The binder covers a largely nonpolar patch on a bacterial SnoaL-like domain-containing protein, formed by a proline-bearing loop and a neighbouring helix, and extends onto the charged tail beyond that helix. All structures and outcomes here are computed, not measured.

Target sequence: MSSEQFAYKPGTEAFFNIVMEGLKGEVDTDNYWEAVDENAVFEFMYNIPGFANKIEGRQAYMDWFAGYSAVLDSADGLRVYKDADKHAVILEYAVHGVVPSTGKKYDNNFCSIAILKNRKIVHWYDYMDTMAVMLSNTPEDKK

Starting binder: MSKEERRRKVREAAEEALEAMKKGGVDFSEEDAEELIDSALNYIDKISDLGEDQAEYLYYFVKAALYMMRVHAEKGDKKAAREWLELLKAL

Folding the sequences together gives this model.
């Protein structure tokens, strides 16, 4: 699967770039999707009813991510922690954007844990601020 | 925003969410509806003793939760709508 299969907004590229920077030396590619194993599992370690908790497989996650990408304008604040024995990389970073349906600003802080096998991501865990999601996705009180 | 205005807006949001549940065929009892409204209004009463910035933040949290209940009911996601109802009953 090539990166040319999906066109993403510029903010999405900023997110991919920050993650690939964090994975430098741990994967054999500079392309995010090429670094993800075909059978990788993505878990969202937060519970907002109606939002996905777990996505199995690279393609399913790509399909899900296409909707999320519409929100993103930028990413920054990368901090990286690595555990060579467990082949884990922990990424702290912030994302910034605007929710199209509400027009509201969205800012969030993530802690993502990438589990690597054969120099590819095989499991991904996301922790983030659920209040930021809920508030940004809710229209204001105005008529 | 006054406590009375927050109570009014929260009651309206709760009633709108319950109506969406009814239209979406999401099961709930009259007791569920009463508990939801009572829980939300009691929550507004409790946060009125906090500083205005905290009260405003928590008011919008309740509004967002009620909105999530409504939109998932409208989308036909009965499980999510019920989960929001249960969370809101336990504020």
């Amino acid at each position: 699967m090539s990166s040319e299969q999906f066109a993403y907004k510029p903010g999405t590229e900023a997110f991919f770039n920050i993650v690939m920077e964090g994975l430098k030396g741990e994967v054999d590619t500079d392309n995010y999707w090429e670094a993800v194993d075909e059978n990788a599992v993505f878990e969202f370690m937060y519970n907002i009813p109606g939002f996905a908790n777990k996505i199995e497989g690279r393609q399913a996650y790509m399909d899900w991510f296409a909707g999320y990408s519409a929100v993103l304008d930028s990413a920054d604040g990368l901090r990286v922690y690595k555990d060579a024995d467990k082949h884990a990389v922990i990424l702290e970073y912030a994302v910034h954007g605007v929710v199209p349906s509400t027009g509201k600003k969205y800012d969030n802080n993530f802690c993502s844990i990438a589990i690597l096998k054969n120099r590819k991501i095989v499991h991904w865990y996301d922790y983030m601020d659920t209040m930021a999601v809920m508030l940004s996705n809710t229209p204001e009180d105005k008529k | 925003m006054s406590k009375e205005e927050r109570r009014r807006k929260v009651r309206e949001a709760a009633e709108e969410a319950l109506e969406a549940m009814k239209k979406g065929g999401v099961d709930f009892s009259e007791e569920d509806a009463e508990e939801l409204i009572d829980s939300a209004l009691n929550y507004i009463d409790k946060i009125s003793d906090l500083g205005e910035d905290q009260a405003e933040y928590l008011y919008y949290f309740v509004k967002a939760a009620l909105y999530m209940m409504r939109v998932h009911a409208e989308k036909g996601d009965k499980k999510a709508a019920r989960e929001w109802l249960e969370l809101l009953k336990a504020l």

Substitutions are always in the binder, and each candidate is compared with the incumbent, the best design so far.

Q: What happens with Tyr60→Glu and His72→Met in helix 3? Tyr60 hydrogen-bonds to target Asp141, and His72 rests on target Gly50.

A: Computed binding goes up, and both are kept. Glu60 only grazes target Leu135, while Met72 covers target Gly50 and Phe51, and binder Met68 also reaches that phenylalanine. Better loop packing may outweigh the lost hydrogen bond, though neither substitution is tested alone.

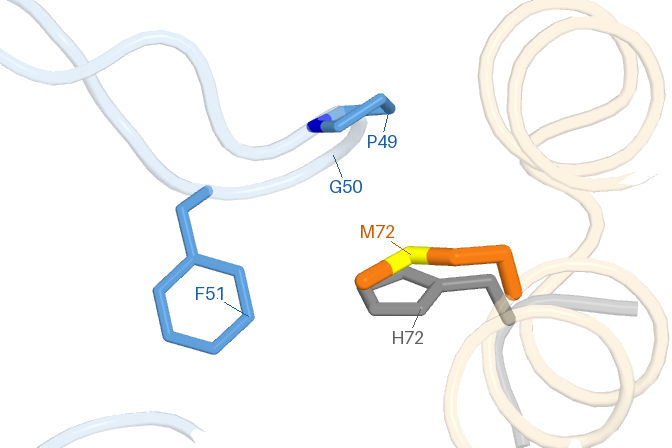
His72→Met beside target Pro49, Gly50 and Phe51, with the old side chain gray, the new one orange and target residues blue. Here and below, any dashes link polar atoms that lie close in one sampled model; the description keeps to bonds found in a majority of the models.

Q: What about Lys9→Arg in helix 1, where lysine brushes target Asp141 and Lys142?

A: Predicted binding is essentially unchanged, so the incumbent stays. Arginine forms a salt bridge with target Asp141, to no evident benefit.

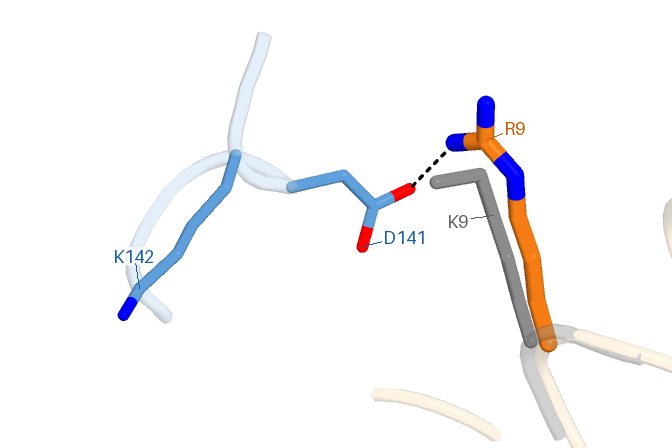
Lys9→Arg near target Asp141 and Lys142.

Q: How do Lys9→His, Ala65→Pro and Glu83→Trp fare? Lys9 skims the target's tail, Ala65 skims target Met134, and Glu83 lies against target Pro49.

A: Predicted binding is reduced. His9 meets target Asp141 and Trp83 stays on target Pro49, but contacts shift along helix 3, where Tyr57 loses target Met131 and Leu135. Proline may distort that helix, although its share is uncertain.

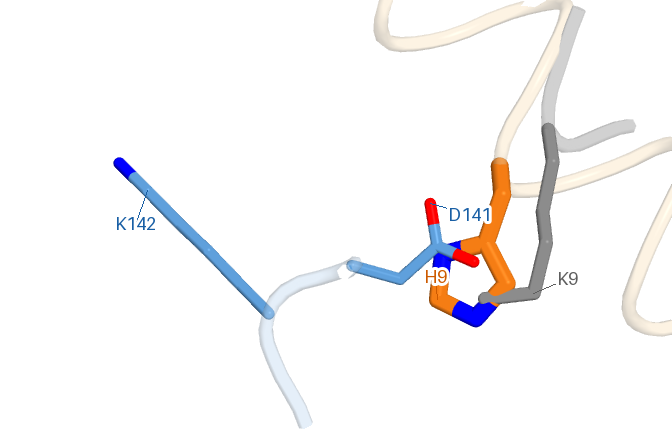
Lys9→His near target Asp141 and Lys142.

Q: What does Glu83→Leu do at the same helix 4 contact with target Pro49?

A: Computed binding goes down. Leucine still touches the proline, so the contacts do not explain the loss.

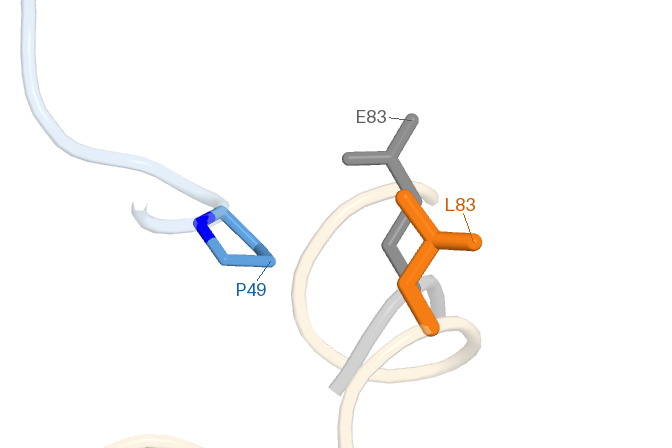
Glu83→Leu beside target Pro49.

Q: Ala64, in helix 3, sits against target Thr138. What follows from Ala64→Glu?

A: Predicted binding is sharply reduced, and no reliable bound arrangement emerges. The site probably lacks room for a longer, charged side chain.

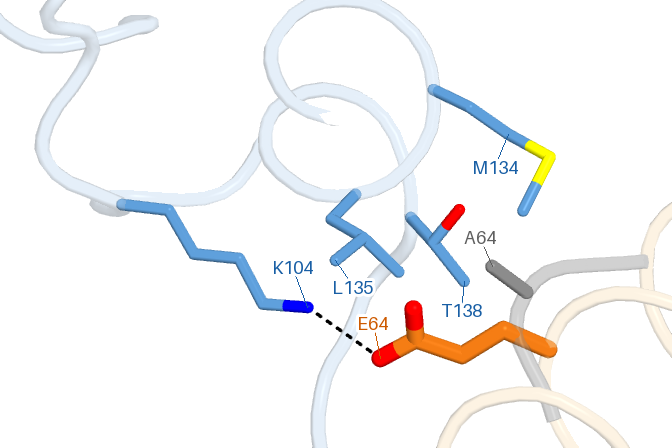
Ala64→Glu with target Met134, Leu135 and Thr138.

Q: What about Phe61→Tyr, where the helix 3 ring contacts target Met131 and Met134?

A: Computed binding holds about level, and phenylalanine stays. Tyrosine touches the same methionines, suggesting that its hydroxyl adds little.

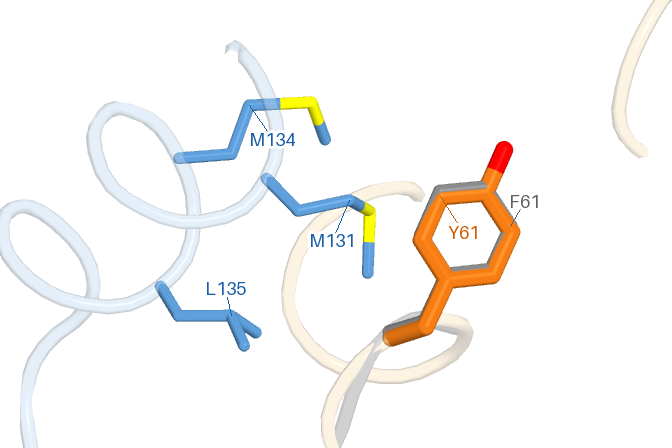
Phe61→Tyr with target Met131, Met134 and Leu135.

Q: Lys63, in helix 3, forms a salt bridge with target Asp141. How does Lys63→Arg compare?

A: Predicted binding is improved, making this the incumbent. Arg63 keeps the bridge, lies against the aspartate and hydrogen-bonds to the backbone of target Pro139, while binder Tyr59 also settles against the aspartate. Arginine's broad guanidinium group can serve several partners at once, which apparently outweighs its closeness to the positive target Lys104.

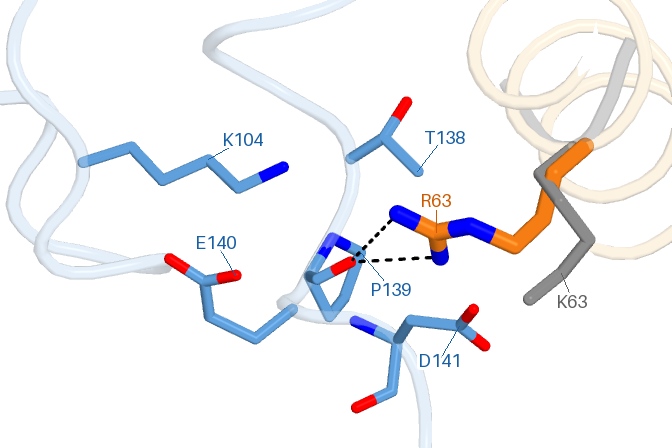
Lys63→Arg with target Lys104, Pro139 and Asp141.

Q: What comes of Glu12→Thr, Glu60→Ile and Trp84→Gln? Glu12 has no steady partner, and Glu60 lies near the like-charged target Asp141. Trp84, in helix 4, contacts target Ile48, Pro49 and Met134 and hydrogen-bonds to that proline's backbone.

A: Computed binding goes down steeply, and the binder cannot be placed with confidence. Losing the ring that spans the target's loop and helix is a likely cause, though this candidate does not isolate it.

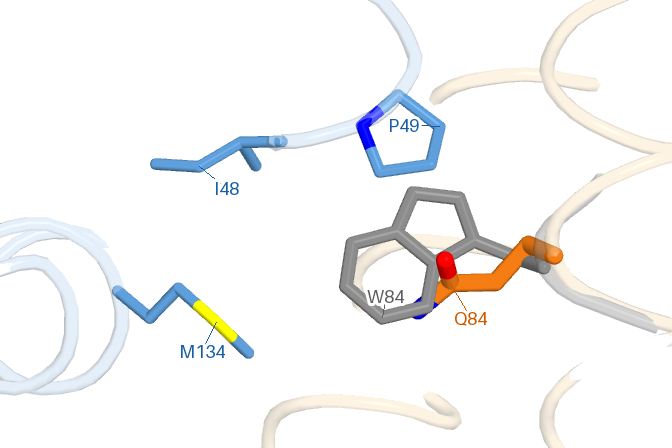
Trp84→Gln, laid onto the earlier design's pose, with target Ile48, Pro49 and Met134.

Q: What does Lys22→Glu do at a helix 1 position with no steady target contact?

A: It leaves predicted binding about unchanged and is not kept. Glutamate finds no partner either, so the charge reversal is probably too remote to matter.

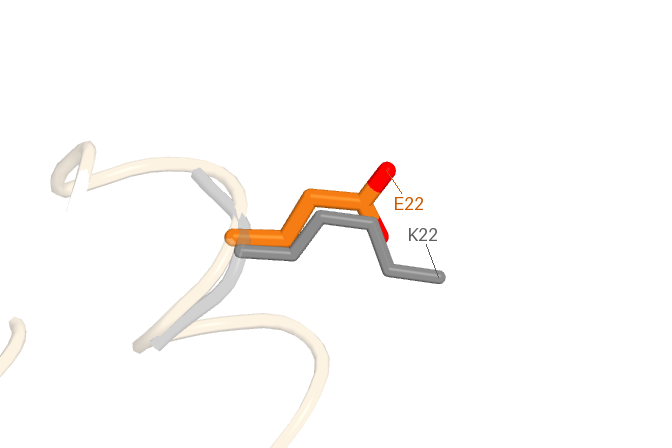
Lys22→Glu, with no target residue near enough to draw.

Q: How do Lys9→Arg, Phe61→Arg and Leu88→Ile fare together? Lys9 now bridges to target Asp141 and hydrogen-bonds to the backbone of target Lys142. Phe61 touches target Met131, and Leu88, in helix 4, has no steady partner.

A: Computed binding goes up, and all three are carried forward. Arg9 keeps both links and adds packing against the aspartate, Arg61 retains the methionine, and Ile88 stays out of contact. Binder Ala64 gains target Met134 as Tyr57 loses target Met131. A snugger hold on the tail may help, but Lys9→Arg alone made no difference earlier, so credit remains open.

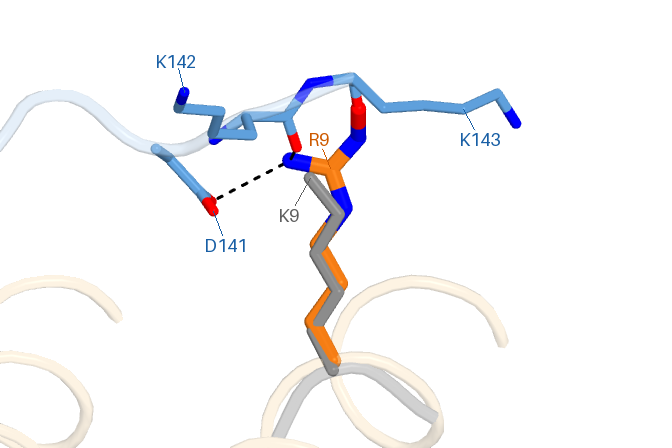
Lys9→Arg with target Asp141, Lys142 and Lys143.

Q: What about Trp84→Glu, at the contact with target Ile48, Pro49 and Met134?

A: Predicted binding is greatly reduced. Glutamate scarcely reaches the proline and methionine, the backbone hydrogen bond disappears, and binder Met72 loses target Phe51. This nonpolar site seems to need tryptophan's large ring and its hydrogen-bond donor.

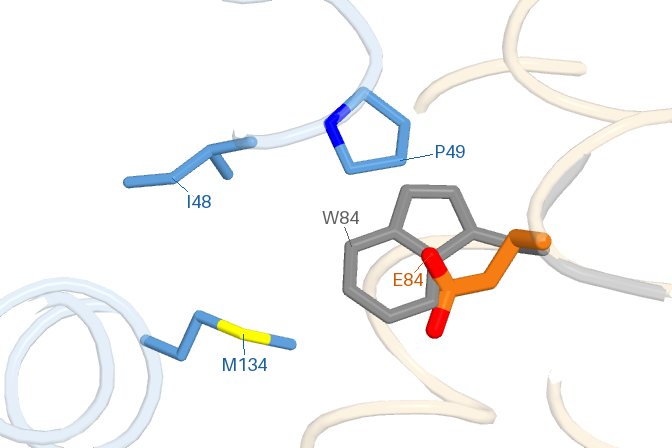
Trp84→Glu with target Ile48, Pro49 and Met134.

Q: What follows from Glu5→Tyr, Glu83→Trp and Leu87→Trp? Glu5, in helix 1, has no steady partner, while the other two touch target Pro49.

A: Computed binding goes down. Tyr5 hydrogen-bonds to target Asp141 and the backbone of target Lys142, but binder Arg9 loses its own backbone bond. Trp83 keeps the proline contact and Trp87 loses it. Tyrosine may merely compete with Arg9 while loop packing suffers.

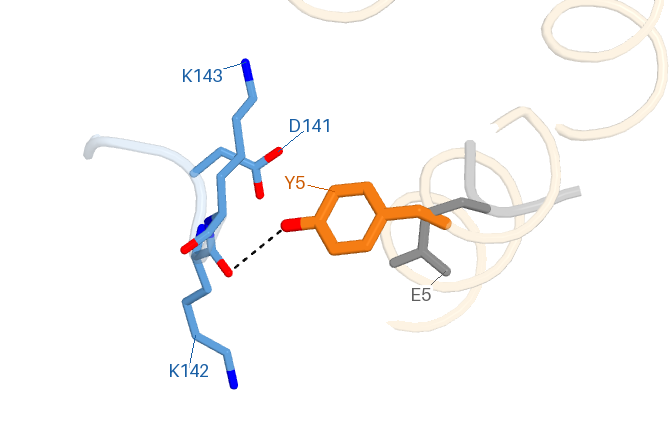
Glu5→Tyr with target Asp141, Lys142 and Lys143.

Q: Met68, in helix 3, now lightly touches target Phe51 and Met134. What does Met68→Phe do?

A: Predicted binding is improved, and Phe68 joins the incumbent. It packs against target Phe51, Met134 and Asn137, so the rigid ring probably fills the space between loop and helix more fully.

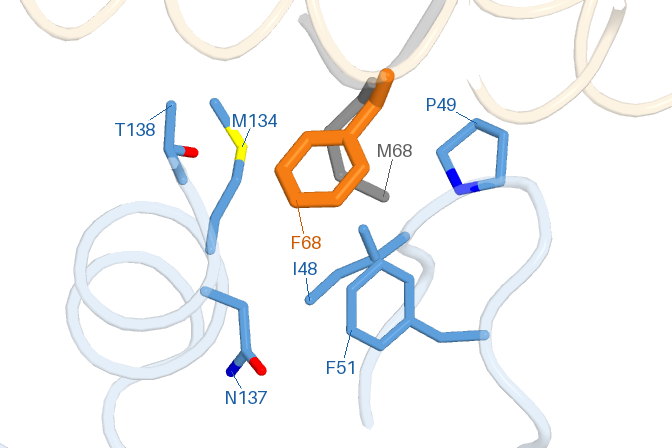
Met68→Phe with target Phe51, Met134 and Asn137.

Q: How about Tyr57→Leu, Glu60→Asp and Arg63→Gln? Tyr57 rests on target Leu135, Glu60 neighbours target Asp141, and Arg63 holds target Pro139 and Asp141.

A: This candidate's predicted binding is reduced. All three new residues make only glancing contact, and binder Arg9 and Tyr59 lose contacts with the tail. Removing the positive charge at 63 plausibly contributes.

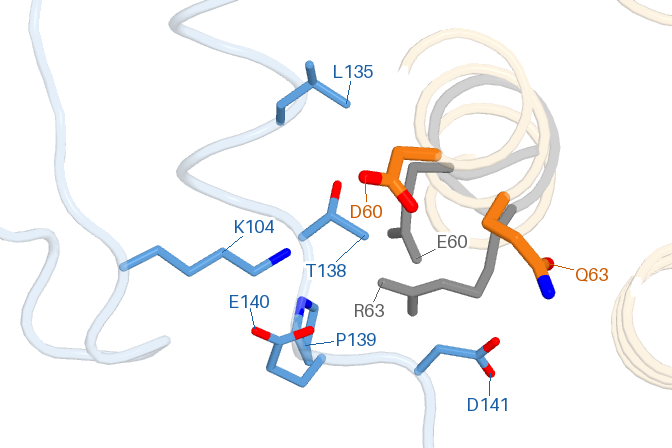
Arg63→Gln and Glu60→Asp with target Leu135, Pro139 and Asp141.

Q: What happens with Tyr57→Leu, Phe68→Leu and Leu87→Tyr? Tyr57 touches target Leu135, Phe68 spans target Phe51, Met134 and Asn137, and Leu87 meets target Pro49.

A: Computed binding goes down. Leu57 and Tyr87 have no steady contact, and Leu68 misses target Asn137. Thinner packing at any of these sites could be responsible.

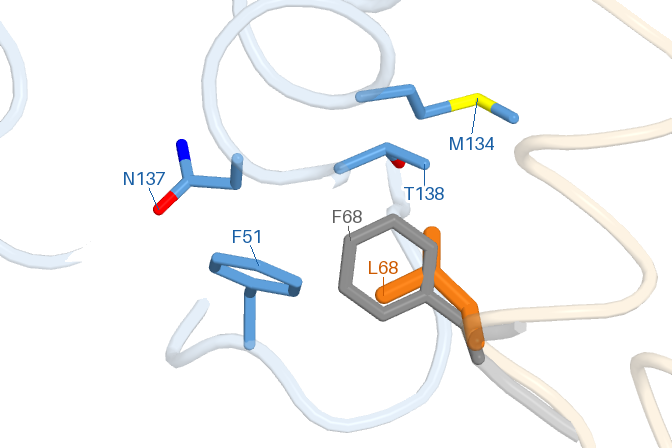
Phe68→Leu with target Phe51, Met134 and Asn137.

Q: What does Arg63→Lys do at the contact with target Pro139 and Asp141?

A: Predicted binding is reduced. The salt bridge survives, but the proline backbone bond goes, as does binder Arg9's bond to target Lys142. Charge alone seems insufficient.

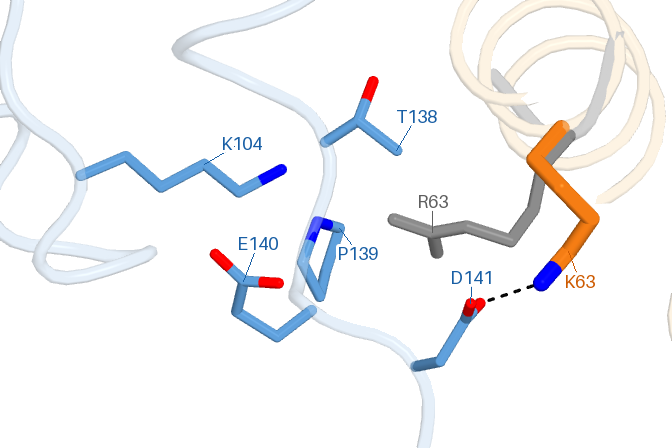
Arg63→Lys with target Lys104, Pro139 and Asp141.

Q: And Arg63→Met, facing those same target residues?

A: Again computed binding goes down. Methionine only brushes target Asp141, and binder Arg9 and Tyr59 stop packing against it. A long nonpolar chain apparently cannot replace arginine's polar links.

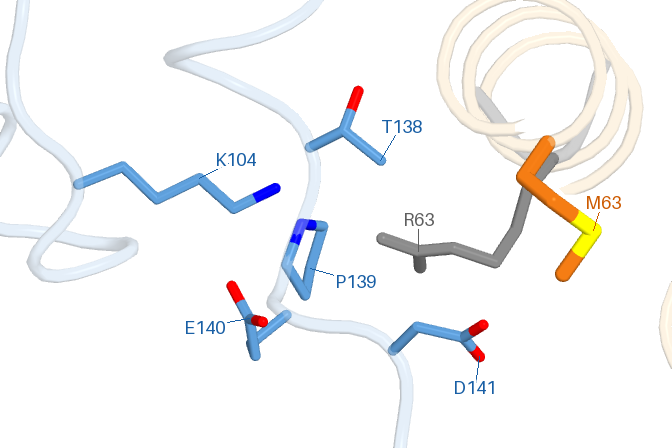
Arg63→Met with target Lys104, Pro139 and Asp141.

Q: How do Tyr59→Leu, Arg63→Met and Ala64→Leu fare? Tyr59 and Arg63 both bond to target Asp141, and Ala64 abuts target Thr138.

A: Predicted binding is severely reduced. Leu64 reaches target Met134, Leu135 and Thr138, but Leu59 and Met63 lose steady contact, and binder Arg9 loosens its hold. The drop exceeds that of Arg63→Met alone, implicating the lost tyrosine, the bulk at 64, or both.

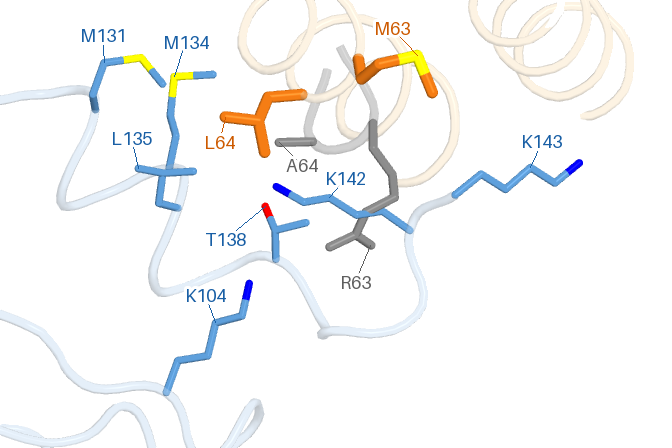
Ala64→Leu and Arg63→Met with target Met134, Leu135 and Thr138.

Q: What about Arg61→Tyr, Arg63→Met and Ala64→Phe? Arg61 lies along target Met131 and Leu135, Arg63 holds the tail, and Ala64 meets target Thr138.

A: Computed binding goes far down. Phe64 touches target Met131, Met134, Leu135 and Thr138, yet Tyr61 keeps only its methionine contact and Met63 hardly reaches target Asp141. Bulk at 64 may disturb the surrounding fit, though its effect is not isolated.

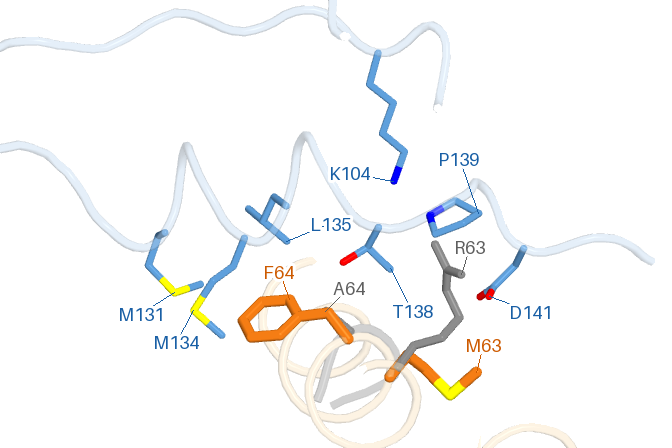
Ala64→Phe and Arg63→Met with target Met131, Met134, Thr138 and Asp141.

The best design overall carries Lys9→Arg, Tyr60→Glu, Phe61→Arg, Lys63→Arg, Met68→Phe, His72→Met and Leu88→Ile. Its predicted binding is greatly improved over the start, and its interface is modelled with confidence.

Final binder: MSKEERRRRVREAAEEALEAMKKGGVDFSEEDAEELIDSALNYIDKISDLGEDQAEYLYERVRAALYFMRVMAEKGDKKAAREWLELIKAL

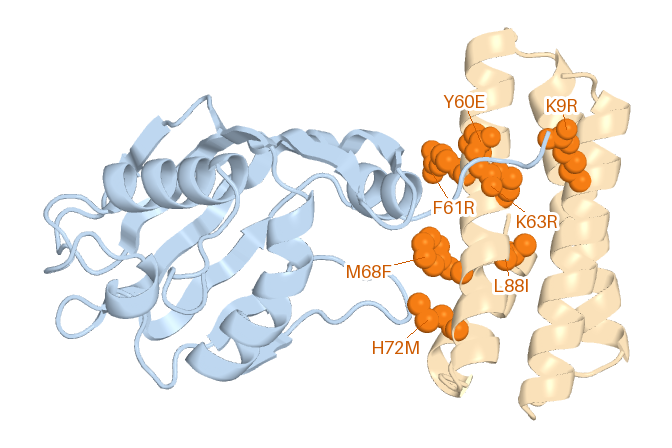
The final complex, with the target pale blue, the binder pale orange and side chains that differ from the start as orange spheres.

The predictions favor a binder that joins the target's loop and helix with aromatic rings: Trp84 against target Ile48, Pro49 and Met134, and Phe68 against target Phe51, Met134 and Asn137. Binder Met72, Ala80, Glu83 and Leu87 line the loop, Tyr57 covers target Leu135, and Tyr67 covers target Thr138 and Pro139. Binder position 61 appears more tolerant, accepting an aromatic ring or arginine.

At the tail, they favor positive charge and hydrogen-bond donors around target Asp141, most clearly binder Arg63, accompanied by Arg9 and Tyr59. They favor keeping binder position 64 small, and disfavor shrinking Trp84 to a polar residue, replacing Arg63, or making Glu83 nonpolar. Extra contacts at one position appear to be worth little when neighbouring ones are lost.